# Swapping side chains on a nanobody against a putative uridine kinase

The target was putative uridine kinase C227.14 from Schizosaccharomyces pombe.

Target sequence: MALQVDAPDVSSYDELYNRAVELLKHQQRVLIGLAGGPGSGKSTLCAILAKAWNERFGSEIVKIIPMDGFHYSLEELDRFDNPEKARALRGAEWTFDADLFYSLVRLMKKITDRELYAPSFDHAIGDPVVDDICVEPKNRILIFEGNYLLLNKPPWSDACKLYDIKAYLPVEHSVARARVAHRHLVSGLCATEEEAIERTDRNDMINLTFVEKNMVTPDIVLQQLRLKTVKTSSL

Starting nanobody, numbered sequentially along the chain: QWQLVESGGGLVQAGGSLRLSCTASGFTFSRYYMGWYRQTAGNEREWVAFITWGGKTTYADSVKGRFTISRDNAKNTVYLQMNSLKPEDTAVYYCAAVPYEGDYDYWGQGTPVTVSS

This is the structural model for those sequences.
């Protein structure tokens, strides 16, 4: 049974929108840090919000910058002390280039009058693609989204001082567990449902708990998506 | 530790060309935007050009079509080719690693450029 979107319970999305628009009266660019752990559905939510807000505003005012583009490349992971472990645990906080991410947040906050670029992650290649996301002056609301955006650990916590709005998408552990296990099966990472669940419990659910216990206080806690016609929610 | 050294400035006649260089050390050069800035006496530094990690370039309107920024990651060097120079281009030119342009400890001494009419 898939999640369903329930229109009456979207007040937190409207609150986020209204806060961002109010800030645009005083500044050229508004930065939103939107965090959620593995299986939270944050990427899907961001895509839905960006589409809805851009339609409402009548222009591409929103640009999404996923944390995924800040993975260390496979080549970079091979230079770690234990490359096999680094590759096996890719997705853990320390396998992302947090310093580069923080540099980009600073850049995007400070420089609003020209084109700038952010990396993306190409799942077919399995690596980051430099300069793949173009941020233009018309993109006055930037939504950074990822697992560790609100982590209370430098430099992630330093980036938190630069977000105008800190948003968090919580997820019930049973829902996250089911979503992540399904993703492991569909991607081919795991051959059986039992293997996928075991891997999810051993790795992803530990990371979810780590995020929940070690994050800075968000400004807004967002309601979870309820998708009416989708059997699964992918991230 | 972190150093930026600009060179290549000088006196040139209007319409002429100069190529500036900036050599970096003490940081992972290839992982930063690099920028050129210029400053005239009594004014704040003005952005001139950026070059991204992957080599995409962006220019201030006042220099578009005349200036070209480039980088050589193997030499830890960023360049500014300045063509069709105007007296208004007279300034001290600085490079910086973006976003560190606001921290004077991460700027070089600059290289002066004078364009005579």
């Amino acid at each position: 049974m898939a999640l369903q979107v329930d229109a009456p319970d979207v007040s937190s999305y409207d609150e986020l929108y209204n806060r961002a628009v109010e800030l645009l009266k005083h500044q050229q660019r508004v930065l939103i840090g939107l965090a959620g752990g593995p299986g939270s559905g944050k990427s899907t939510l961001c895509a839905i919000l960006a589409k809805a807000w851009n339609e409402r505003f009548g222009s591409e005012i929103v640009k999404i910058i996923p944390m995924d583009g800040f993975h260390y490349s496979l080549e970079e992971l091979d230079r770690f002390d234990n490359p096999e472990k680094a590759r096996a645990l890719r997705g853990a906080e320390w396998t992302f280039d947090a310093d580069l991410f923080y540099s980009l947040v600073r850049l995007m906050k400070k420089i609003t009058d020209r084109e700038l670029y952010a990396p993306s992650f190409d799942h077919a290649i399995g690596d980051p693609v430099v300069d793949d996301i173009c941020v233009e002056p018309k993109n006055r609301i930037l939504i950074f989204e990822g697992n560790y955006l609100l982590l209370n650990k430098p430099p992630w916590s330093d980036a938190c001082k630069l977000y105008d709005i800190k948003a968090y998408l919580p997820v019930e552990h049973s829902v996250a567990r089911a979503r992540v296990a399904h993703r492991h099966l569909v991607s081919g990472l795991c051959a059986t449902e039992e293997e996928a669940i075991e891997r999810t419990d051993r790795n992803d659910m530990i990371n979810l708990t780590f995020v929940e216990k070690n994050m800075v206080t968000p400004d807004i806690v967002l309601q979870q998506l309820r998708l009416k016609t989708v059997k699964t929610s992918s991230l | 530790q972190w150093q930026l050294v600009e060179s290549g400035g000088g006196l040139v006649q209007a319409g002429g060309s100069l190529r500036l260089s900036c050599t970096a050390s003490g940081f992972t050069f290839s992982r930063y935007y690099m920028g050129w800035y210029r400053q005239t006496a009594g004014n704040e530094r003005e952005w001139v050009a950026f070059i991204t990690w992957g080599g995409k370039t962006t220019y201030a309107d006042s220099v578009k079509g005349r200036f070209t920024i480039s980088r050589d990651n193997a030499k830890n060097t960023v360049y500014l080719q300045m063509n069709s120079l105007k007296p208004e281009d007279t300034a001290v030119y600085y490079c910086a690693a973006v976003p560190y342009e606001g921290d004077y400890d991460y700027w070089g001494q600059g290289t002066p450029v004078t364009v005579s009419s």

All structures and binding effects described here were computed, and none was measured.

## Design 1

Swapping binder Val98 to Ile in CDR3 lowered predicted affinity. Valine had rested against target Leu107, but the variant could not be placed reliably on the target, so the cause remained unclear. The starting design was kept.

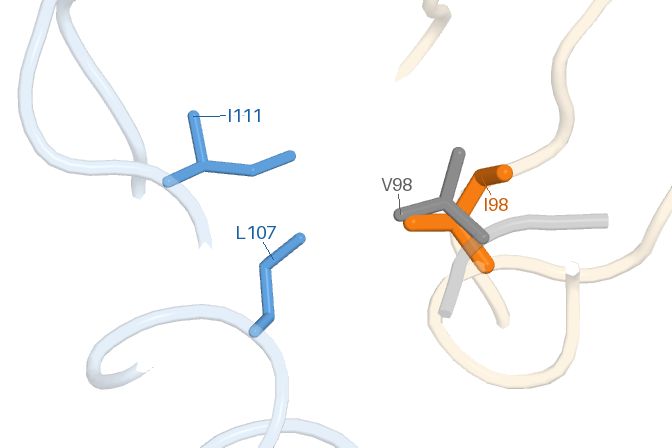
Val98 to Ile near target Leu107 and Ile111, with the old side chain gray, the new one orange and target residues blue. In every panel, a dashed line is a polar contact in that particular model; some don't hold up in repeat predictions, and the text doesn't count them.

## Design 2

Changing binder Ser30 to Arg in CDR1 left the ranking about the same. Serine had made no lasting contact, whereas arginine formed a salt bridge with target Glu76. The cost of desolvating the charges may have offset their attraction, and the swap was dropped.

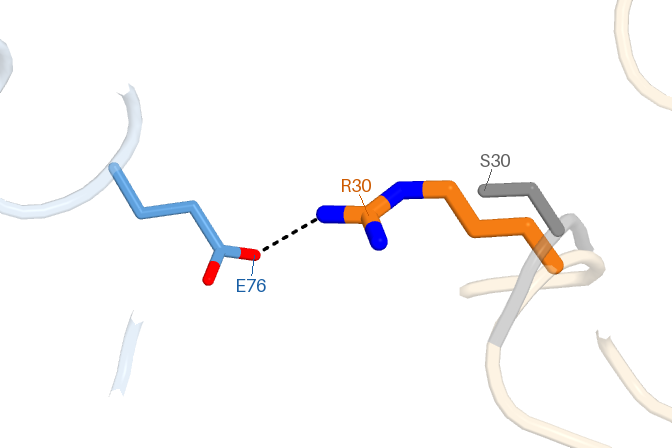
Ser30 to Arg beside target Glu76.

## Design 3

With binder Trp53 to Leu in CDR2, the design outperformed the start in silico. Tryptophan had lain against target Leu100, Leu104 and Pro119. Leucine kept only Leu100, and binder Thr52 lost its contact with target Tyr117. Leucine suited this nonpolar patch chemically, but the contacts did not explain the gain. This became the best design so far.

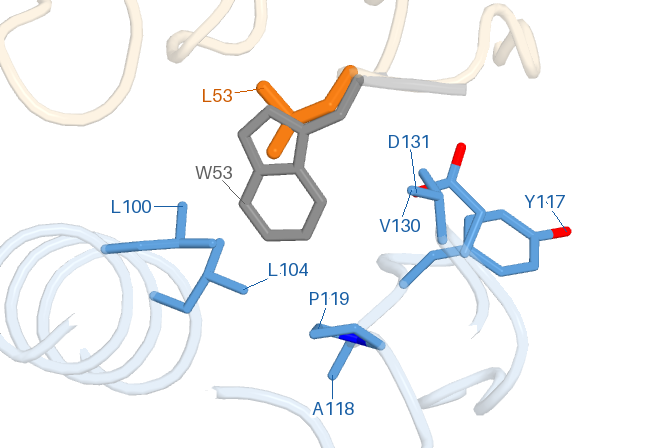
Trp53 to Leu among target residues including Leu100, Leu104, Tyr117 and Pro119.

## Design 4

Binder Thr58 to Ile and Tyr100 to Glu together gave far higher predicted affinity. Threonine had only grazed target Arg114 and Glu115, while isoleucine settled against Glu115. Glu100 only brushed target Arg106, where tyrosine had packed, and binder Glu101 lost its contact with target Lys110.

Better packing at position 58 or a negative charge near the basic Arg106 could have helped, but neither was isolated. Both swaps were carried forward.

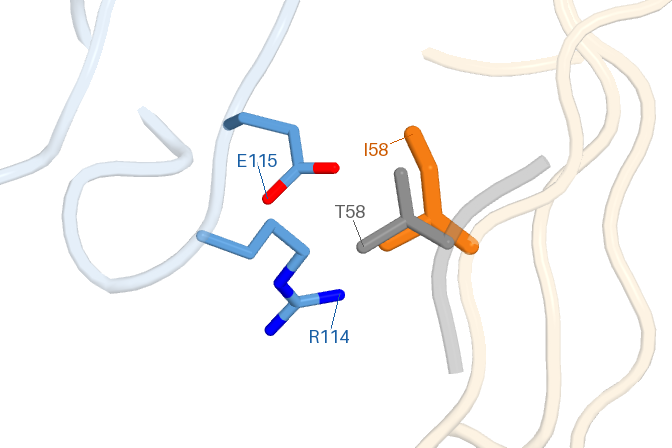
Thr58 to Ile beside target Arg114 and Glu115.

## Design 5

The combined predicted effect of binder Tyr33 to Val, Phe50 to Tyr and Pro99 to Gln was neutral. Val33 kept target Leu107 but lost Leu116 and a hydrogen bond to the Tyr117 backbone. Tyr50 traded packing against target Ile111 and Leu116 for a hydrogen bond to the Glu115 backbone. Gln99 hydrogen-bonded to target Ser103 and, through its backbone, Lys110, while binder Arg31 also gained contacts. Gains and losses may have cancelled, and none of the swaps was kept.

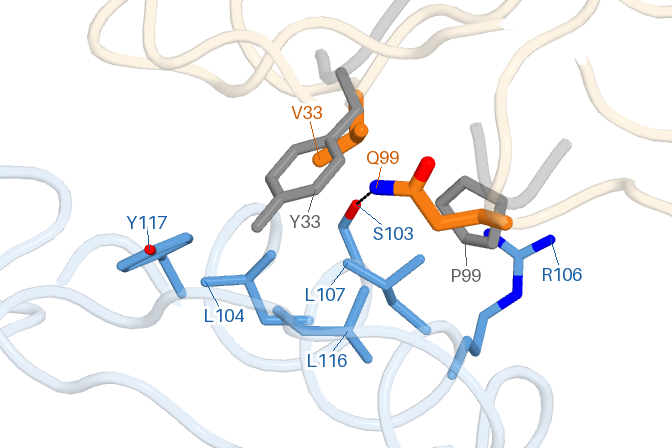
Pro99 to Gln and Tyr33 to Val near target Ser103, Arg106, Leu107, Leu116 and Tyr117.

## Design 6

A binder carrying Leu53 to Trp, Val98 to Phe and Glu101 to Pro ranked lower than the best design so far. Trp53 met target Leu100 as leucine had, Phe98 leaned on target Ile111, and Pro101 had no stable partner. Binder Pro99 lost its packing against target Leu107, perhaps because the altered CDR3 sat differently on the helix. Design 4 stayed in place.

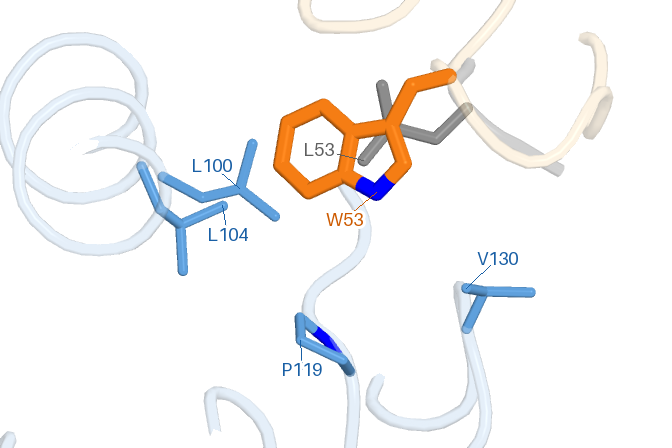
Leu53 to Trp with target Leu100, Leu104, Pro119 and Val130.

## Design 7

Binder Leu53 to Trp, Val98 to Ile and Glu100 to Tyr were computed to be strongly unfavorable together. Trp53 added target Pro119, Ile98 only skimmed target Leu107, and binder Arg31 and Pro99 gained polar contacts. Tyr100, like glutamate, hardly touched target Arg106. Lost contacts therefore did not explain the drop, although removing a negative charge near Arg106 might have contributed. The swaps were discarded.

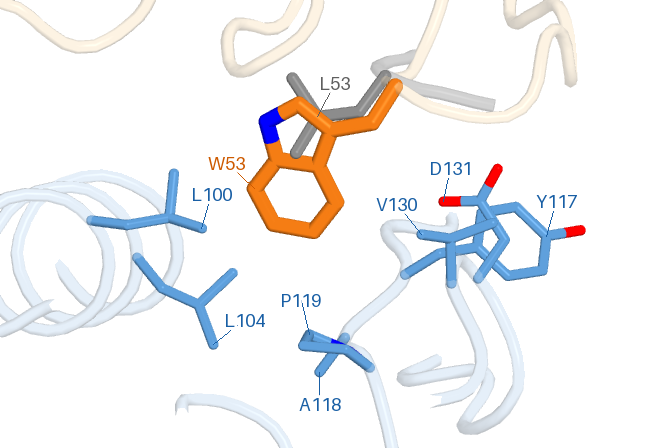
Leu53 to Trp amid target residues including Leu100, Leu104 and Pro119.

## Design 8

Combining binder Leu53 to Trp, Val98 to Ile, Glu101 to Pro and Asp103 to Glu had a slightly positive predicted effect. Trp53 covered target Leu100 and Leu104, and Ile98 packed against target Leu107 as binder Pro99 lost that contact. Neither Pro101 nor Glu103 engaged the target consistently.

This became the best design so far. It shared Trp53 and Ile98 with design 7, which suggested that losing binder Glu100 had hurt there.

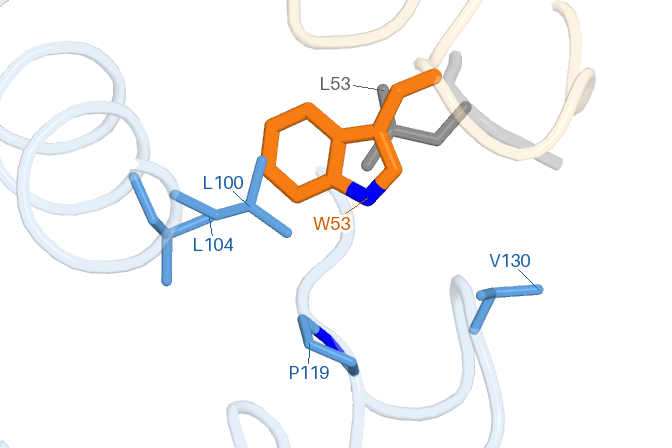
Leu53 to Trp near target Leu100, Leu104, Pro119 and Val130.

## Design 9

With binder Ser30 to Arg, Ala96 to Val and Glu103 to Asp, the design underperformed in silico. Arg30 formed a salt bridge with target Asp97, and binder Arg31 gained contacts with target Asp99 and Ser103. Binder positions 96 and 103 had no steady partner before or after, so the contacts offered no reason for the decline. Design 8 was retained.

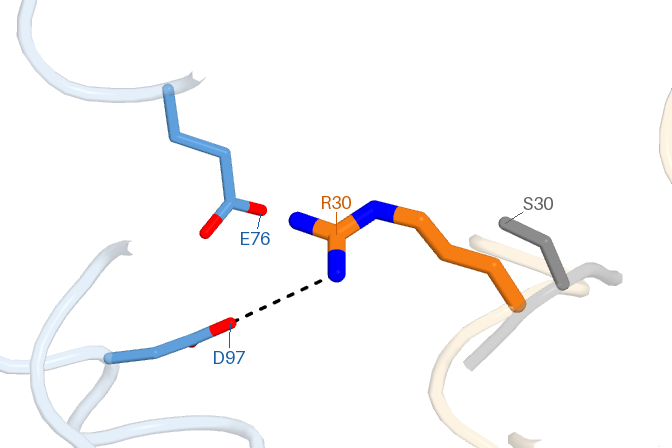
Ser30 to Arg with target Glu76 and Asp97.

## Design 10

Binder Trp53 to Phe and Tyr106 to Ser gave slightly higher predicted affinity. The smaller ring at 53 still reached target Leu100 and Leu104, while neither residue at binder position 106 held a target contact. Binder Ile98 added target Ile111, and binder Arg31 gained packing against target Asp99 and a backbone hydrogen bond to Ser103. The nanobody may have seated a little more snugly, and both swaps were kept.

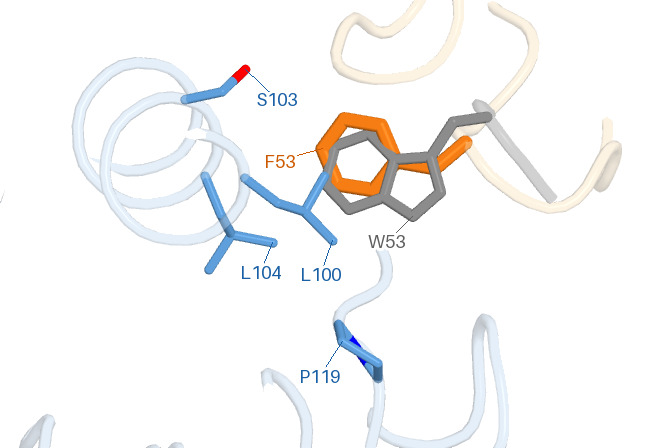
Trp53 to Phe with target Leu100, Ser103, Leu104 and Pro119.

## Design 11

On its own, binder Glu103 to Asp was computed to be about neutral. Neither acid made lasting contact with the target. Elsewhere, binder Lys56 gained a backbone hydrogen bond to target Asp131, while binder Glu100 lost a salt bridge with target Arg106, possibly an even trade. Design 10 remained the best design so far.

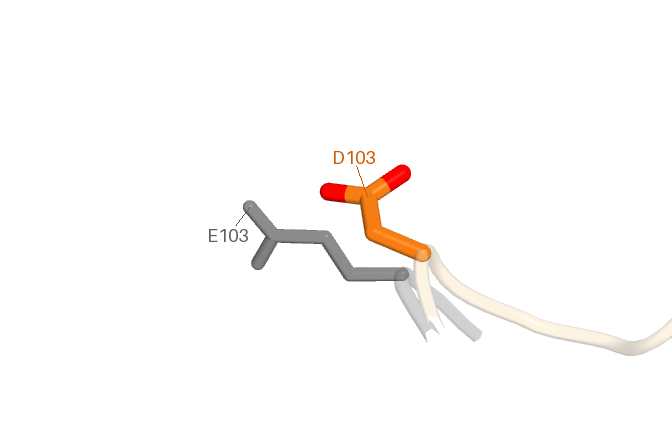
Glu103 to Asp, with no target residue close enough to draw.

## Design 12

After binder Thr52 to Asn and Gly55 to Arg, the design ranked far lower. Thr52 had packed against target Tyr117 and Asp131 and hydrogen-bonded to the latter, which Gly55 lightly touched. The variant had no trustworthy binding pose. Losing threonine's fit or glycine's backbone freedom might have disturbed CDR2, and neither swap was kept.

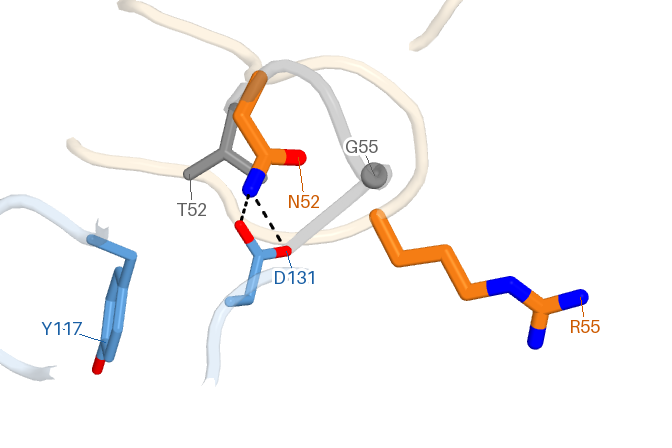
Thr52 to Asn and Gly55 to Arg near target Tyr117 and Asp131.

## Design 13

Pairing binder Ser30 to Arg with Tyr104 to Phe was computed to be favorable. Arg30 again formed a salt bridge with target Asp97, while binder position 104 had no persistent contact either way. Arg30 had also appeared in neutral and unfavorable designs, so the bridge alone could not be credited. This became the best design so far.

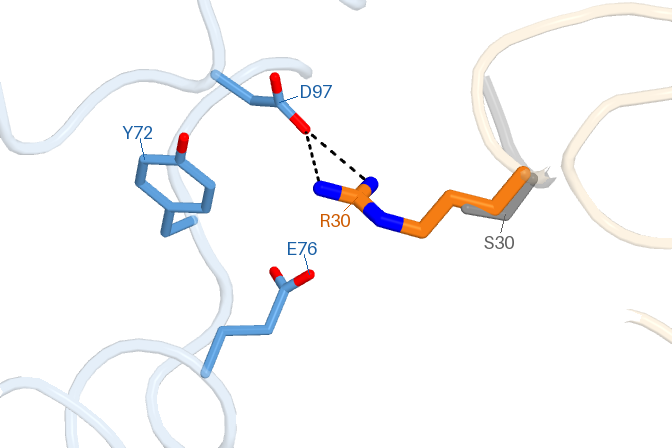
Ser30 to Arg with target Tyr72, Glu76 and Asp97.

## Design 14

The predicted effect of binder Tyr32 to Trp, Tyr33 to Lys and Phe53 to Trp was strongly negative, and no reliable pose emerged. Tyr32 had been peripheral, but Tyr33 had lain against target Leu107 and Leu116 and hydrogen-bonded to the Tyr117 backbone. Since Trp53 had been tolerated earlier, placing lysine's charge against those leucines was a plausible but unproven cause. The swaps were dropped.

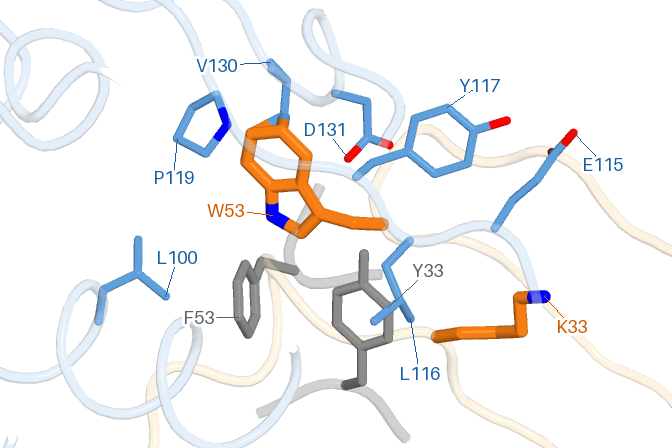
Phe53 to Trp and Tyr33 to Lys near target Leu100, Leu116, Tyr117 and Pro119.

## Design 15

Binder Ile58 to Gln, Glu103 to Asp and Ser106 to His lowered predicted affinity. Isoleucine had packed against target Glu115 and Tyr117; glutamine kept Glu115 and hydrogen-bonded to its backbone but lost Tyr117. The other swapped residues formed no steady contacts. Binder Gly54 gained a backbone hydrogen bond to target Asp131, but binder Thr52 lost its packing and binder Asp105 its salt bridge with target Lys110. These losses may have outweighed the new bonds, and the swaps were not kept.

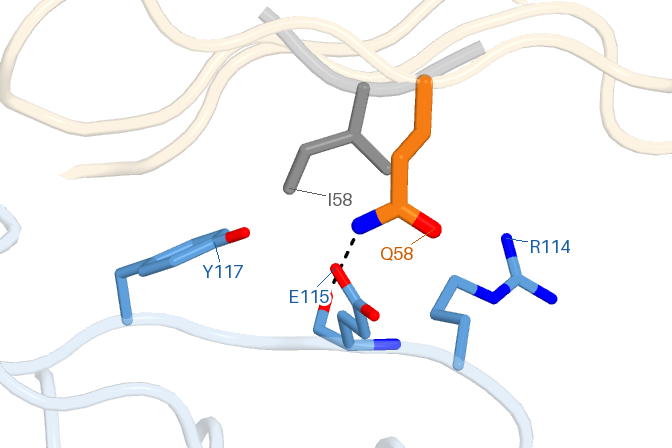
Ile58 to Gln with target Arg114, Glu115 and Tyr117.

## What the predictions favored

Design 13 was the best overall, ranking far higher than the start with a confidently modelled interface. It carried Ser30 to Arg, Trp53 to Phe, Thr58 to Ile, Val98 to Ile, Tyr100 to Glu, Glu101 to Pro, Asp103 to Glu, Tyr104 to Phe and Tyr106 to Ser.

Final sequence: QWQLVESGGGLVQAGGSLRLSCTASGFTFRRYYMGWYRQTAGNEREWVAFITFGGKTIYADSVKGRFTISRDNAKNTVYLQMNSLKPEDTAVYYCAAIPEPGEFDSWGQGTPVTVSS

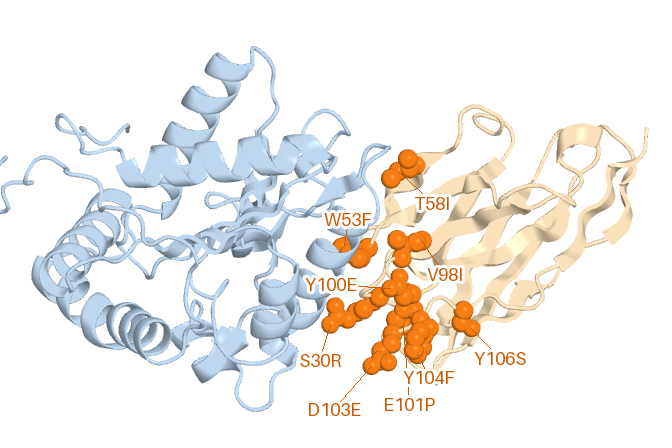
The final complex, with the target pale blue, the binder pale orange and side chains that differ from the start as orange spheres.

The predictions favored an aromatic and aliphatic center. Binder Tyr33, Phe50 and Ile98 together covered target Leu107, Ile111 and Leu116, while binder Ile58 lay along target Glu115 and Tyr117. Binder position 53 accepted several nonpolar side chains against target Leu100, with leucine or phenylalanine appearing preferable to tryptophan in some backgrounds. Binder Thr52 supplied a small hydrogen-bonding group for target Asp131.

Around that center, the predictions favored complementary charges: binder Arg30 and Arg31 toward target Asp97 and Asp99, and binder Glu100 and Asp105 toward the basic patch of target Arg106 and Lys110.

The combinations to avoid, by these predictions, were those that removed the acid at binder position 100, put lysine at 33, or replaced Thr52 and Gly55 together, although none of those swaps was tested alone. An added salt bridge or hydrogen bond did not reliably raise predicted affinity, especially where packing was lost with it.